# Side-chain replacements in a nanobody directed at a TipAS antibiotic-recognition domain-containing protein

The largely helical site on this TipAS antibiotic-recognition domain-containing protein posed a mixed chemical problem. Its nonpolar side chains lay among lysines and glutamates, so a binder had to cover hydrophobic surface while leaving nearby charges paired or in water.

Target sequence: MSAVKYKQYFQMMIEQNKVLFAEFAKAHEQYQADPSKHEQEFNQLGSQVTEEVRNWDRRLCSAMGRGQFSQYSQNLSEKFWGEIRKLFPLIDQVGVIKK

Starting nanobody (VHH) sequence: EVQLVESGGGLVQPGGSLRLSCAASGRIFIILEMAWYRQAPGKGRELVAGITRDGLIDYADSVKGRFTISRDNAKNTLYLQMNSLRPEDTAVYYCAALVIYTGSSPSEGPGLSYYWGQGTLVTVSS

Predicted starting complex, target first:
Amino acid sequence: MSAVKYKQYFQMMIEQNKVLFAEFAKAHEQYQADPSKHEQEFNQLGSQVTEEVRNWDRRLCSAMGRGQFSQYSQNLSEKFWGEIRKLFPLIDQVGVIKK
Amino acid sequence: EVQLVESGGGLVQPGGSLRLSCAASGRIFIILEMAWYRQAPGKGRELVAGITRDGLIDYADSVKGRFTISRDNAKNTLYLQMNSLRPEDTAVYYCAALVIYTGSSPSEGPGLSYYWGQGTLVTVSS
């Protein structure tokens, strides 16, 4: 059975972190509706989500590339992050400090 | 928990049409994404079309212009209108959803998970 590996890794990441992603999804929705009111929770949960995504990105690239610097691994990493951004379009705003 | 139930599959001649439905039920808070996948005999499962809660739609190249995905958020139901069907469209079609489900007790909080239906068979044959 053939399947796109970056989607498989995305699904595994979600399944192993169900509570974190559920909490972040709620925070993301609240932040999207009212950023100034929800920024702190969004950034706190978002930093945890971002760290988890980076860990799984490294696992994906290591499993496929076994050296991690091939163009194939870089394209997979971009597609993997694409899945995250499709569901959480504001993810790149995590960690932008505002007082 | 969450269940997805597909319906609408069947036997149809080439050039015909079918409409698939997928009803989601259970402890659903929000469905972030729903999609149709298909698996032809002897092949891997492939994405046919997906739709996010915000209405972002994606189609496989092989079905663009012939299939239309839609969802009714009030009913938690996903649809696939399949027109101009070809023998190559013969497959089991699966509904999938990425769901925030609610907890069943104070000790079981909510979570985010993928759910899959049992599939519905579409056969396109002359």

All structures were computed rather than measured, and every effect on binding is therefore a prediction. Numbering is sequential along each chain and follows no antibody scheme. Residues belong to the binder unless labelled as the target's.

In the starting design, the first lead, CDR3 lay along target residues Q11 to A25 and also reached target L87. CDR1 and CDR2 met target K26, E29 and K86.

Variant 1. R53Y+I100W replaced a CDR2 arginine that formed a salt bridge with target E29 and a CDR3 isoleucine that rested on target A25. The pair was predicted to be damaging. No reliable binding geometry emerged; lost charge pairing or the bulk of tryptophan could have been responsible.

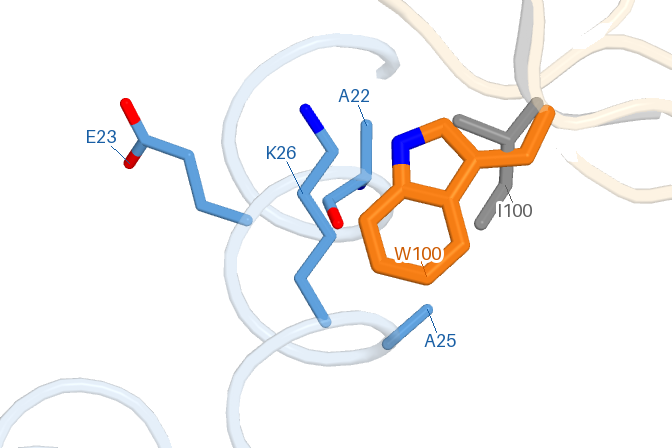
I100W, with the variant overlaid on the earlier pose, showing the old side chain in gray, the new in orange and target A22, E23, A25 and K26 in blue. These views use one predicted model apiece and draw its polar contacts as dashes; the text goes by what most predictions agree on, which may be fewer bonds.

Variant 2. L112F+S113D altered adjacent CDR3 residues. L112 had contacted target I14, F21 and A22 and shared a backbone hydrogen bond with target K18, while S113 had hydrogen-bonded to target E15 and leaned on target K18. The predicted effect was damaging, and the nanobody could not be placed with confidence. Phenylalanine may have crowded the helix, and aspartate may have repelled target E15.

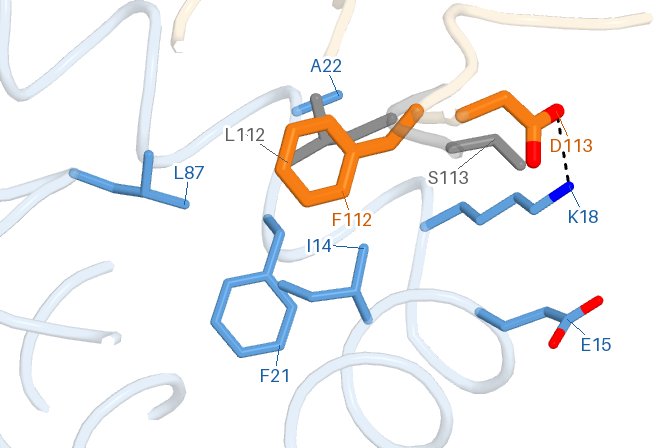
L112F+S113D beside target I14, E15, K18, F21 and A22.

Variant 3. E33W+R53N changed the CDR1 and CDR2 residues that formed salt bridges with target K86 and E29, respectively. This combination was predicted to be damaging. The model gave no dependable complex, plausibly because neutral side chains could not replace the ionic pairing.

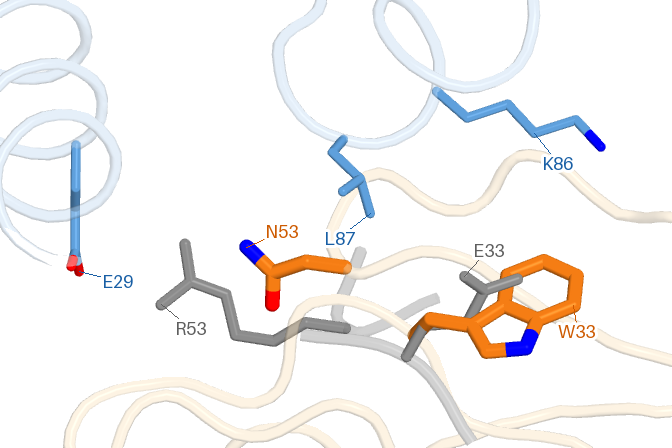
E33W+R53N with target E29, K86 and L87.

Variant 4. I30R+L112I replaced a CDR1 residue that only grazed target E29, together with the leucine over target I14, F21 and A22. Predicted to be strongly advantageous, it became the current lead. R30 formed a salt bridge with target E29, while I112 kept the leucine's contacts and added packing against target K18. The new charge pair was a likely contributor, although neither replacement was tested alone.

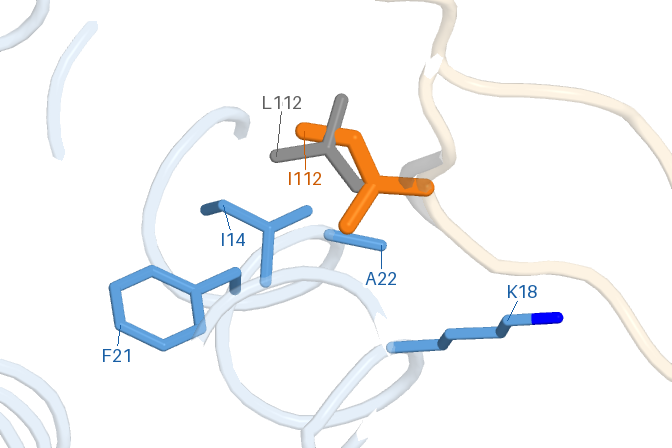
L112I against target I14, K18, F21 and A22.

Variant 5. P110G+Y114S affected CDR3, where P110 had brushed target V19. Y114 had covered target F10, Q11 and I14 and made a backbone hydrogen bond to target E15. The variant was predicted to be strongly damaging and yielded no trustworthy pose. Serine probably could not fill the space left by the ring, and glycine may have loosened the loop.

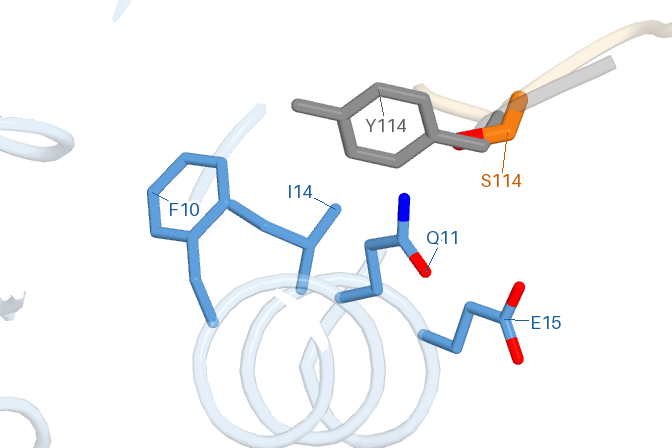
Y114S near target F10, Q11, I14 and E15.

Variant 6. L56I+Y114F changed the CDR2 leucine lying against target K86 and the tyrosine over target F10, Q11 and I14. The replacements were predicted to be advantageous, and both entered the current lead. I56 still met target K86; F114 retained the tyrosine's contacts and also packed against target E15. The hydroxyl thus appeared dispensable, though the gain could have come from either position.

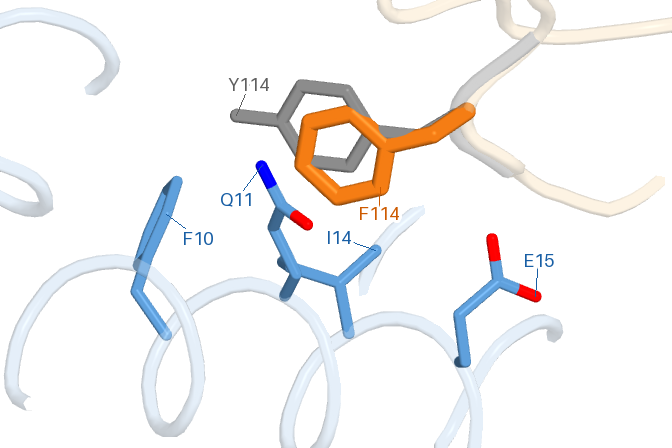
Y114F with target F10, Q11, I14 and E15.

Variant 7. F29D+I112F replaced the CDR1 ring resting on target K26 and the isoleucine contacting target I14, K18, F21 and A22. A strongly damaging effect was predicted, with no settled binding mode. As in variant 2, a ring at 112 may have been too large, though the change at 29 could also have contributed.

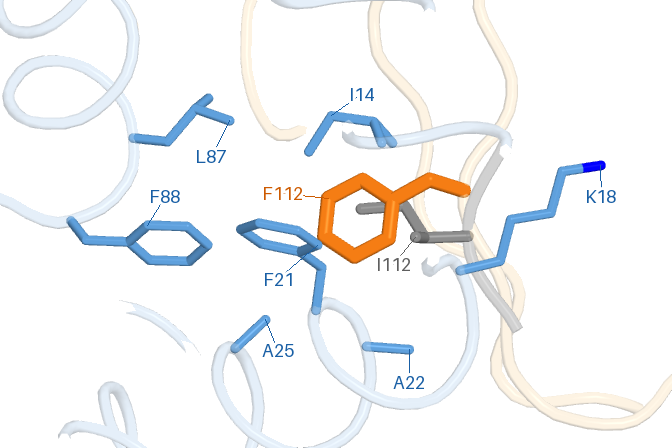
I112F among target I14, K18, F21, A22, A25, L87 and F88.

Variant 8. R30N+L32M altered CDR1, where R30 had paired with target E29 and L32 had lightly touched target A25 and L87. The variant was predicted to be damaging. M32 packed more fully against those nonpolar residues, but N30 scarcely reached target E29, which paired with R53 instead. These gains apparently did not make up for losing R30.

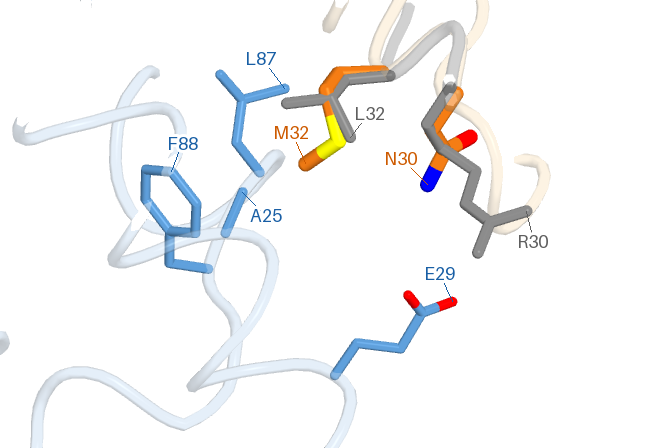
R30N+L32M with target A25, E29, L87 and F88.

Variant 9. E33D+I56R changed neighbors of target K86: E33 had formed a salt bridge with it while lying near the like-charged target E83, and I56 had packed against it. The pair was predicted to be strongly damaging. No confident arrangement was found. Arginine may have repelled the lysine, and the shorter aspartate may have failed to reach it.

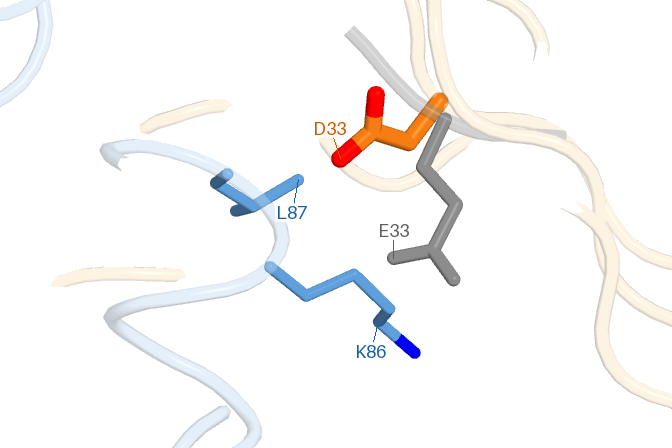
E33D with target K86 and L87, the variant overlaid on the earlier pose.

Variant 10. R30L+F114V replaced the arginine paired with target E29 and the ring spanning target F10, Q11, I14 and E15. Its predicted effect was strongly damaging. L30 touched target E29 without charge pairing, V114 made no persistent contact, and I112 lost its backbone hydrogen bond to target K18 and its packing on target A22. New contacts from E33, R53 and I100 to target L87, E29 and A22, respectively, seemed insufficient compensation.

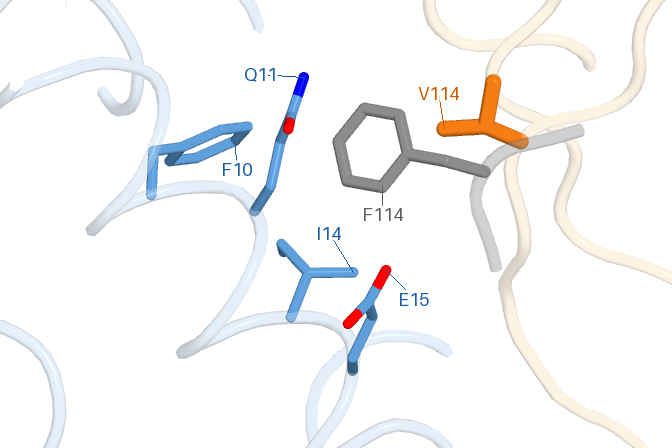
F114V beside target F10, Q11, I14 and E15.

Variant 11. L32I+I112V changed a residue marginally touching target A25 and L87 and another seated on target I14, K18, F21 and A22. Although chemically conservative, the replacements were predicted to be strongly damaging. The binding geometry was uncertain, so contacts offered no explanation. Valine may have been too short, or branching near the backbone at 32 may have disturbed CDR1.

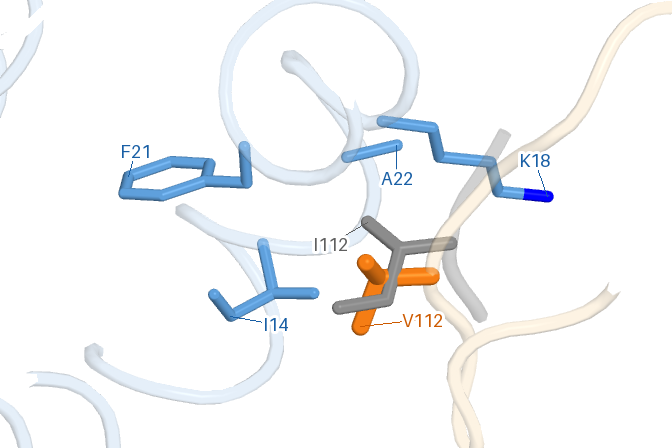
I112V with target I14, K18, F21 and A22.

Variant 12. R30V+T52L replaced the salt-bridge partner of target E29 and a CDR2 threonine adjoining target K86. The outcome was predicted to be strongly damaging, and no reliable complex was obtained. Valine could not pair with a carboxylate, and the larger leucine may have crowded the lysine.

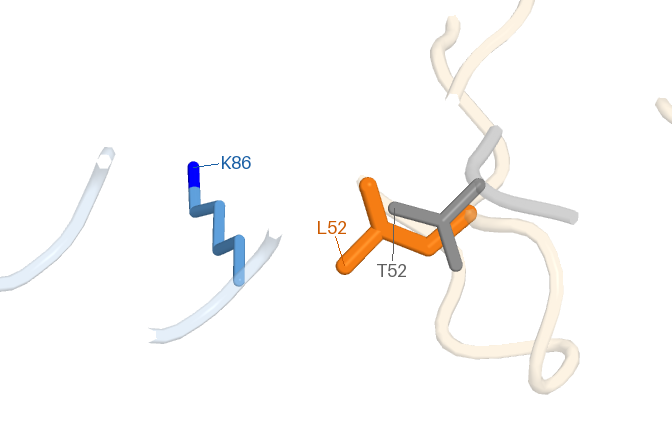
T52L next to target K86.

Variant 13. F29A+F114K exchanged two aromatic residues, one on target K26 and the other across target F10, Q11, I14 and E15. This was predicted to be strongly damaging, and the nanobody's placement was unresolved. Any attraction between lysine and target E15 presumably failed to offset the loss of broad nonpolar surfaces.

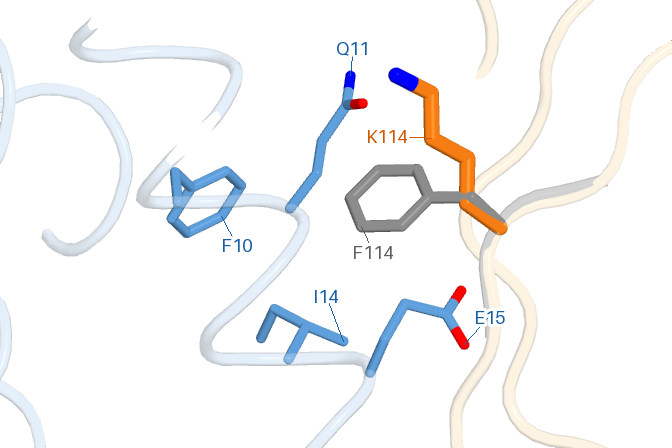
F114K with target F10, Q11, I14 and E15, the variant overlaid on the earlier pose.

Variant 14. F29L+Y101D replaced the ring on target K26 and a CDR3 tyrosine that skimmed target K18. Together they were predicted to be strongly damaging. Neither new residue held a steady contact, and S113 lost its hydrogen bond to target E15. One or both rings may have helped position the surrounding loops.

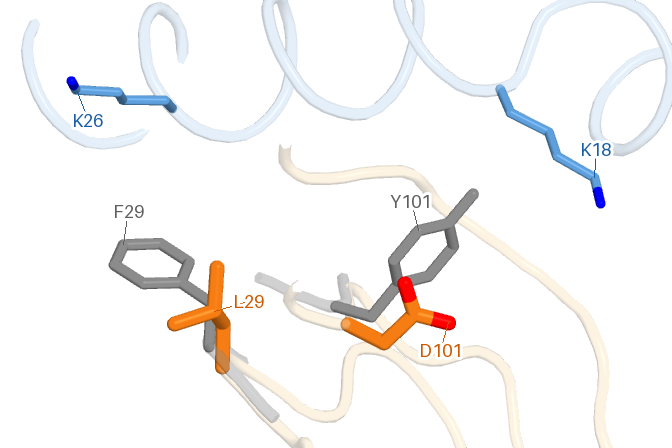
F29L+Y101D with target K18 and K26.

Variant 15. F29D+F114T again changed the phenylalanines on target K26 and on target F10, Q11, I14 and E15. The predicted result was damaging. D29 formed a salt bridge with target K26, and L32, R53 and I100 gained contacts with target A25, E29 and A22, respectively. However, T114 only grazed target E15, and I112 lost its backbone bond to target K18 and its packing on target F21. Together with variant 10, this suggested that a large residue at 114 helped seat the neighboring loop.

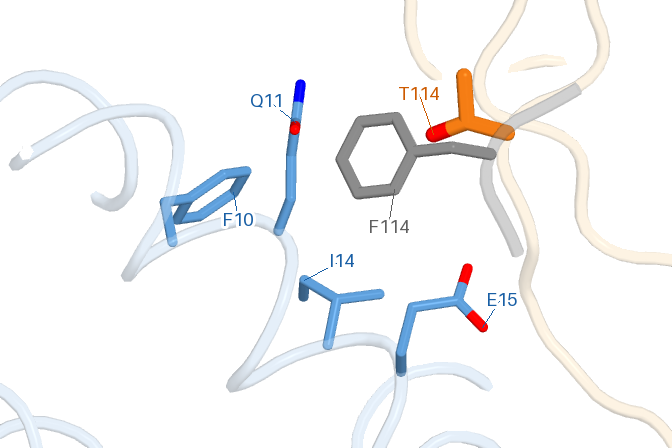
F114T near target F10, Q11, I14 and E15.

Variant 16. E33Q+F114R replaced the glutamate paired with target K86 near target E83, along with the ring over target F10, Q11, I14 and E15. The variant was predicted to be damaging. Q33 lay against target L87, while R114 made only glancing contact with target Q11 and E15. Any relief of repulsion was probably outweighed by the lost salt bridge and ring packing.

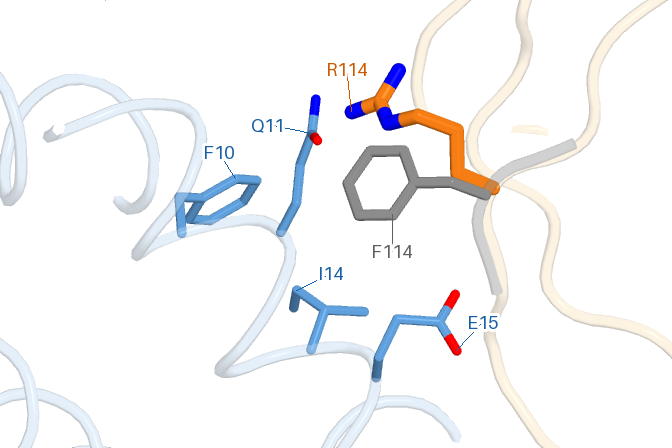
F114R with target F10, Q11, I14 and E15.

Variant 17. L98V+I112F altered the CDR3 residues resting on target L87 and on target I14, K18, F21 and A22. A strongly damaging outcome was predicted. As in every variant carrying F112, no dependable pose emerged, consistent with a poor fit for the ring. Shortening residue 98 may have added to the cost.

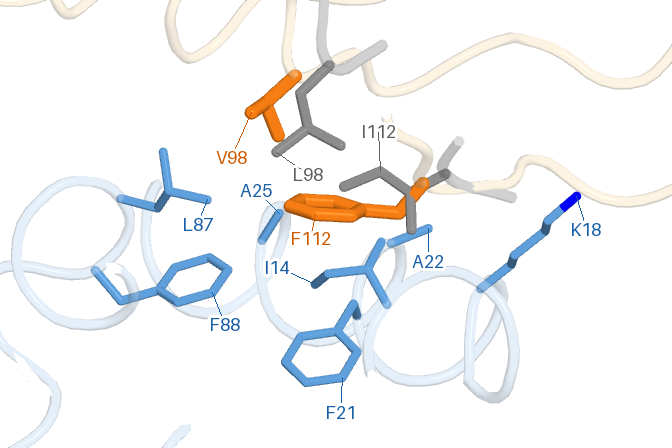
L98V+I112F with target I14, K18, F21, A22, A25, L87 and F88.

Variant 18. I100L+I112L changed the isoleucine on target A25 and restored the starting residue over target I14, K18, F21 and A22. The pair was predicted to be advantageous and became the current lead. L100 now met target A22 and K26. L112 kept the backbone hydrogen bond and the contacts with target I14, F21 and A22, while S113 took over packing against target K18. Leucine's shape may have suited the helix better at either position or both.

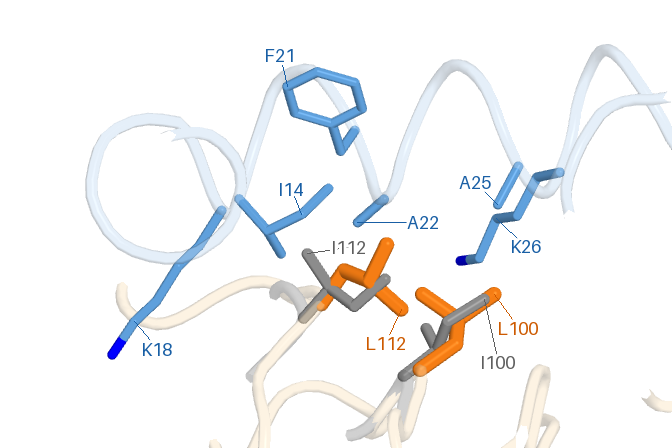
I100L+I112L along target I14, K18, F21, A22, A25 and K26.

Variant 19. R30L+F114S replaced the arginine bridging to target E29 and the ring covering target F10, Q11, I14 and E15. Relative to the current lead, it was predicted to be strongly damaging. No binding mode could be assigned confidently; as in variant 10, the combined loss of charge pairing and aromatic packing was the likely cause.

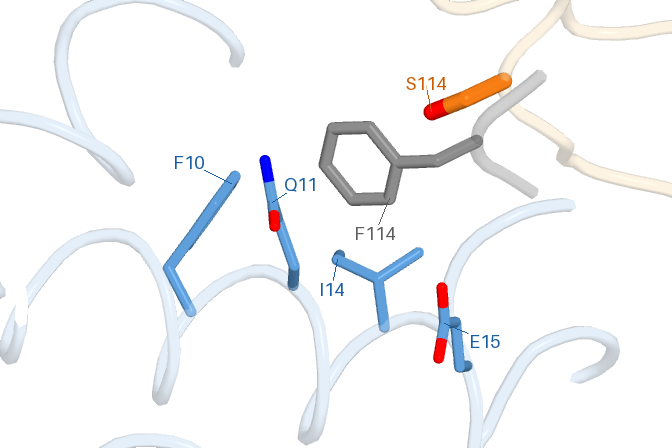
F114S beside target F10, Q11, I14 and E15.

The best design overall was variant 18, which differed from the start by I30R+L56I+I100L+Y114F. This set was predicted to be strongly advantageous over the start, and its interface was modelled with confidence.

Final sequence: EVQLVESGGGLVQPGGSLRLSCAASGRIFRILEMAWYRQAPGKGRELVAGITRDGIIDYADSVKGRFTISRDNAKNTLYLQMNSLRPEDTAVYYCAALVLYTGSSPSEGPGLSFYWGQGTLVTVSS

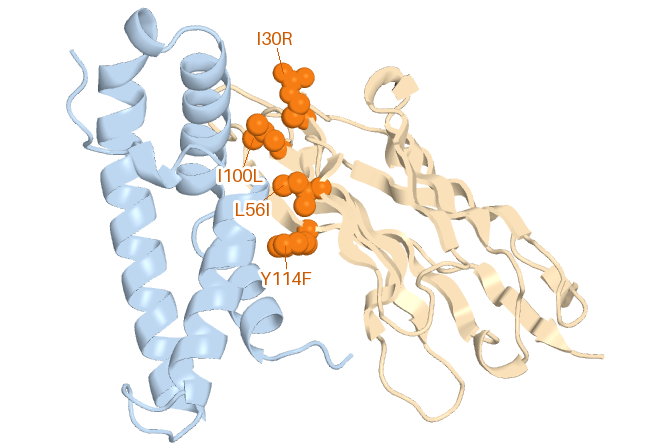
The whole final complex, with the target pale blue, the binder pale orange and side chains differing from the start as orange spheres.

For this target, the predictions favored a nonpolar CDR3 surface flanked by complementary charges, although paired replacements left individual contributions uncertain. They favored an aromatic ring at 114 over target F10, Q11 and I14, and leucine or isoleucine at 112 against target I14, F21 and A22. Hydrogen bonds to target E15 and K18 held this segment in the model, including one from S113. Leucines at 98 and 100 extended the packing to target L87, A22 and K26.

At the edges, the predictions favored arginine at 30 opposite target E29, and modestly sized or acidic residues around target K86. In the final model, T52 and I56 packed against that lysine, D58 rather than E33 supplied its salt bridge, and framework L47 met target K7. The disfavored combinations included those with phenylalanine or valine at 112, a nonaromatic residue at 114, a neutral replacement for R30, a positive charge beside target K86, or a replacement for F29, even though F29 was not among the final contacts.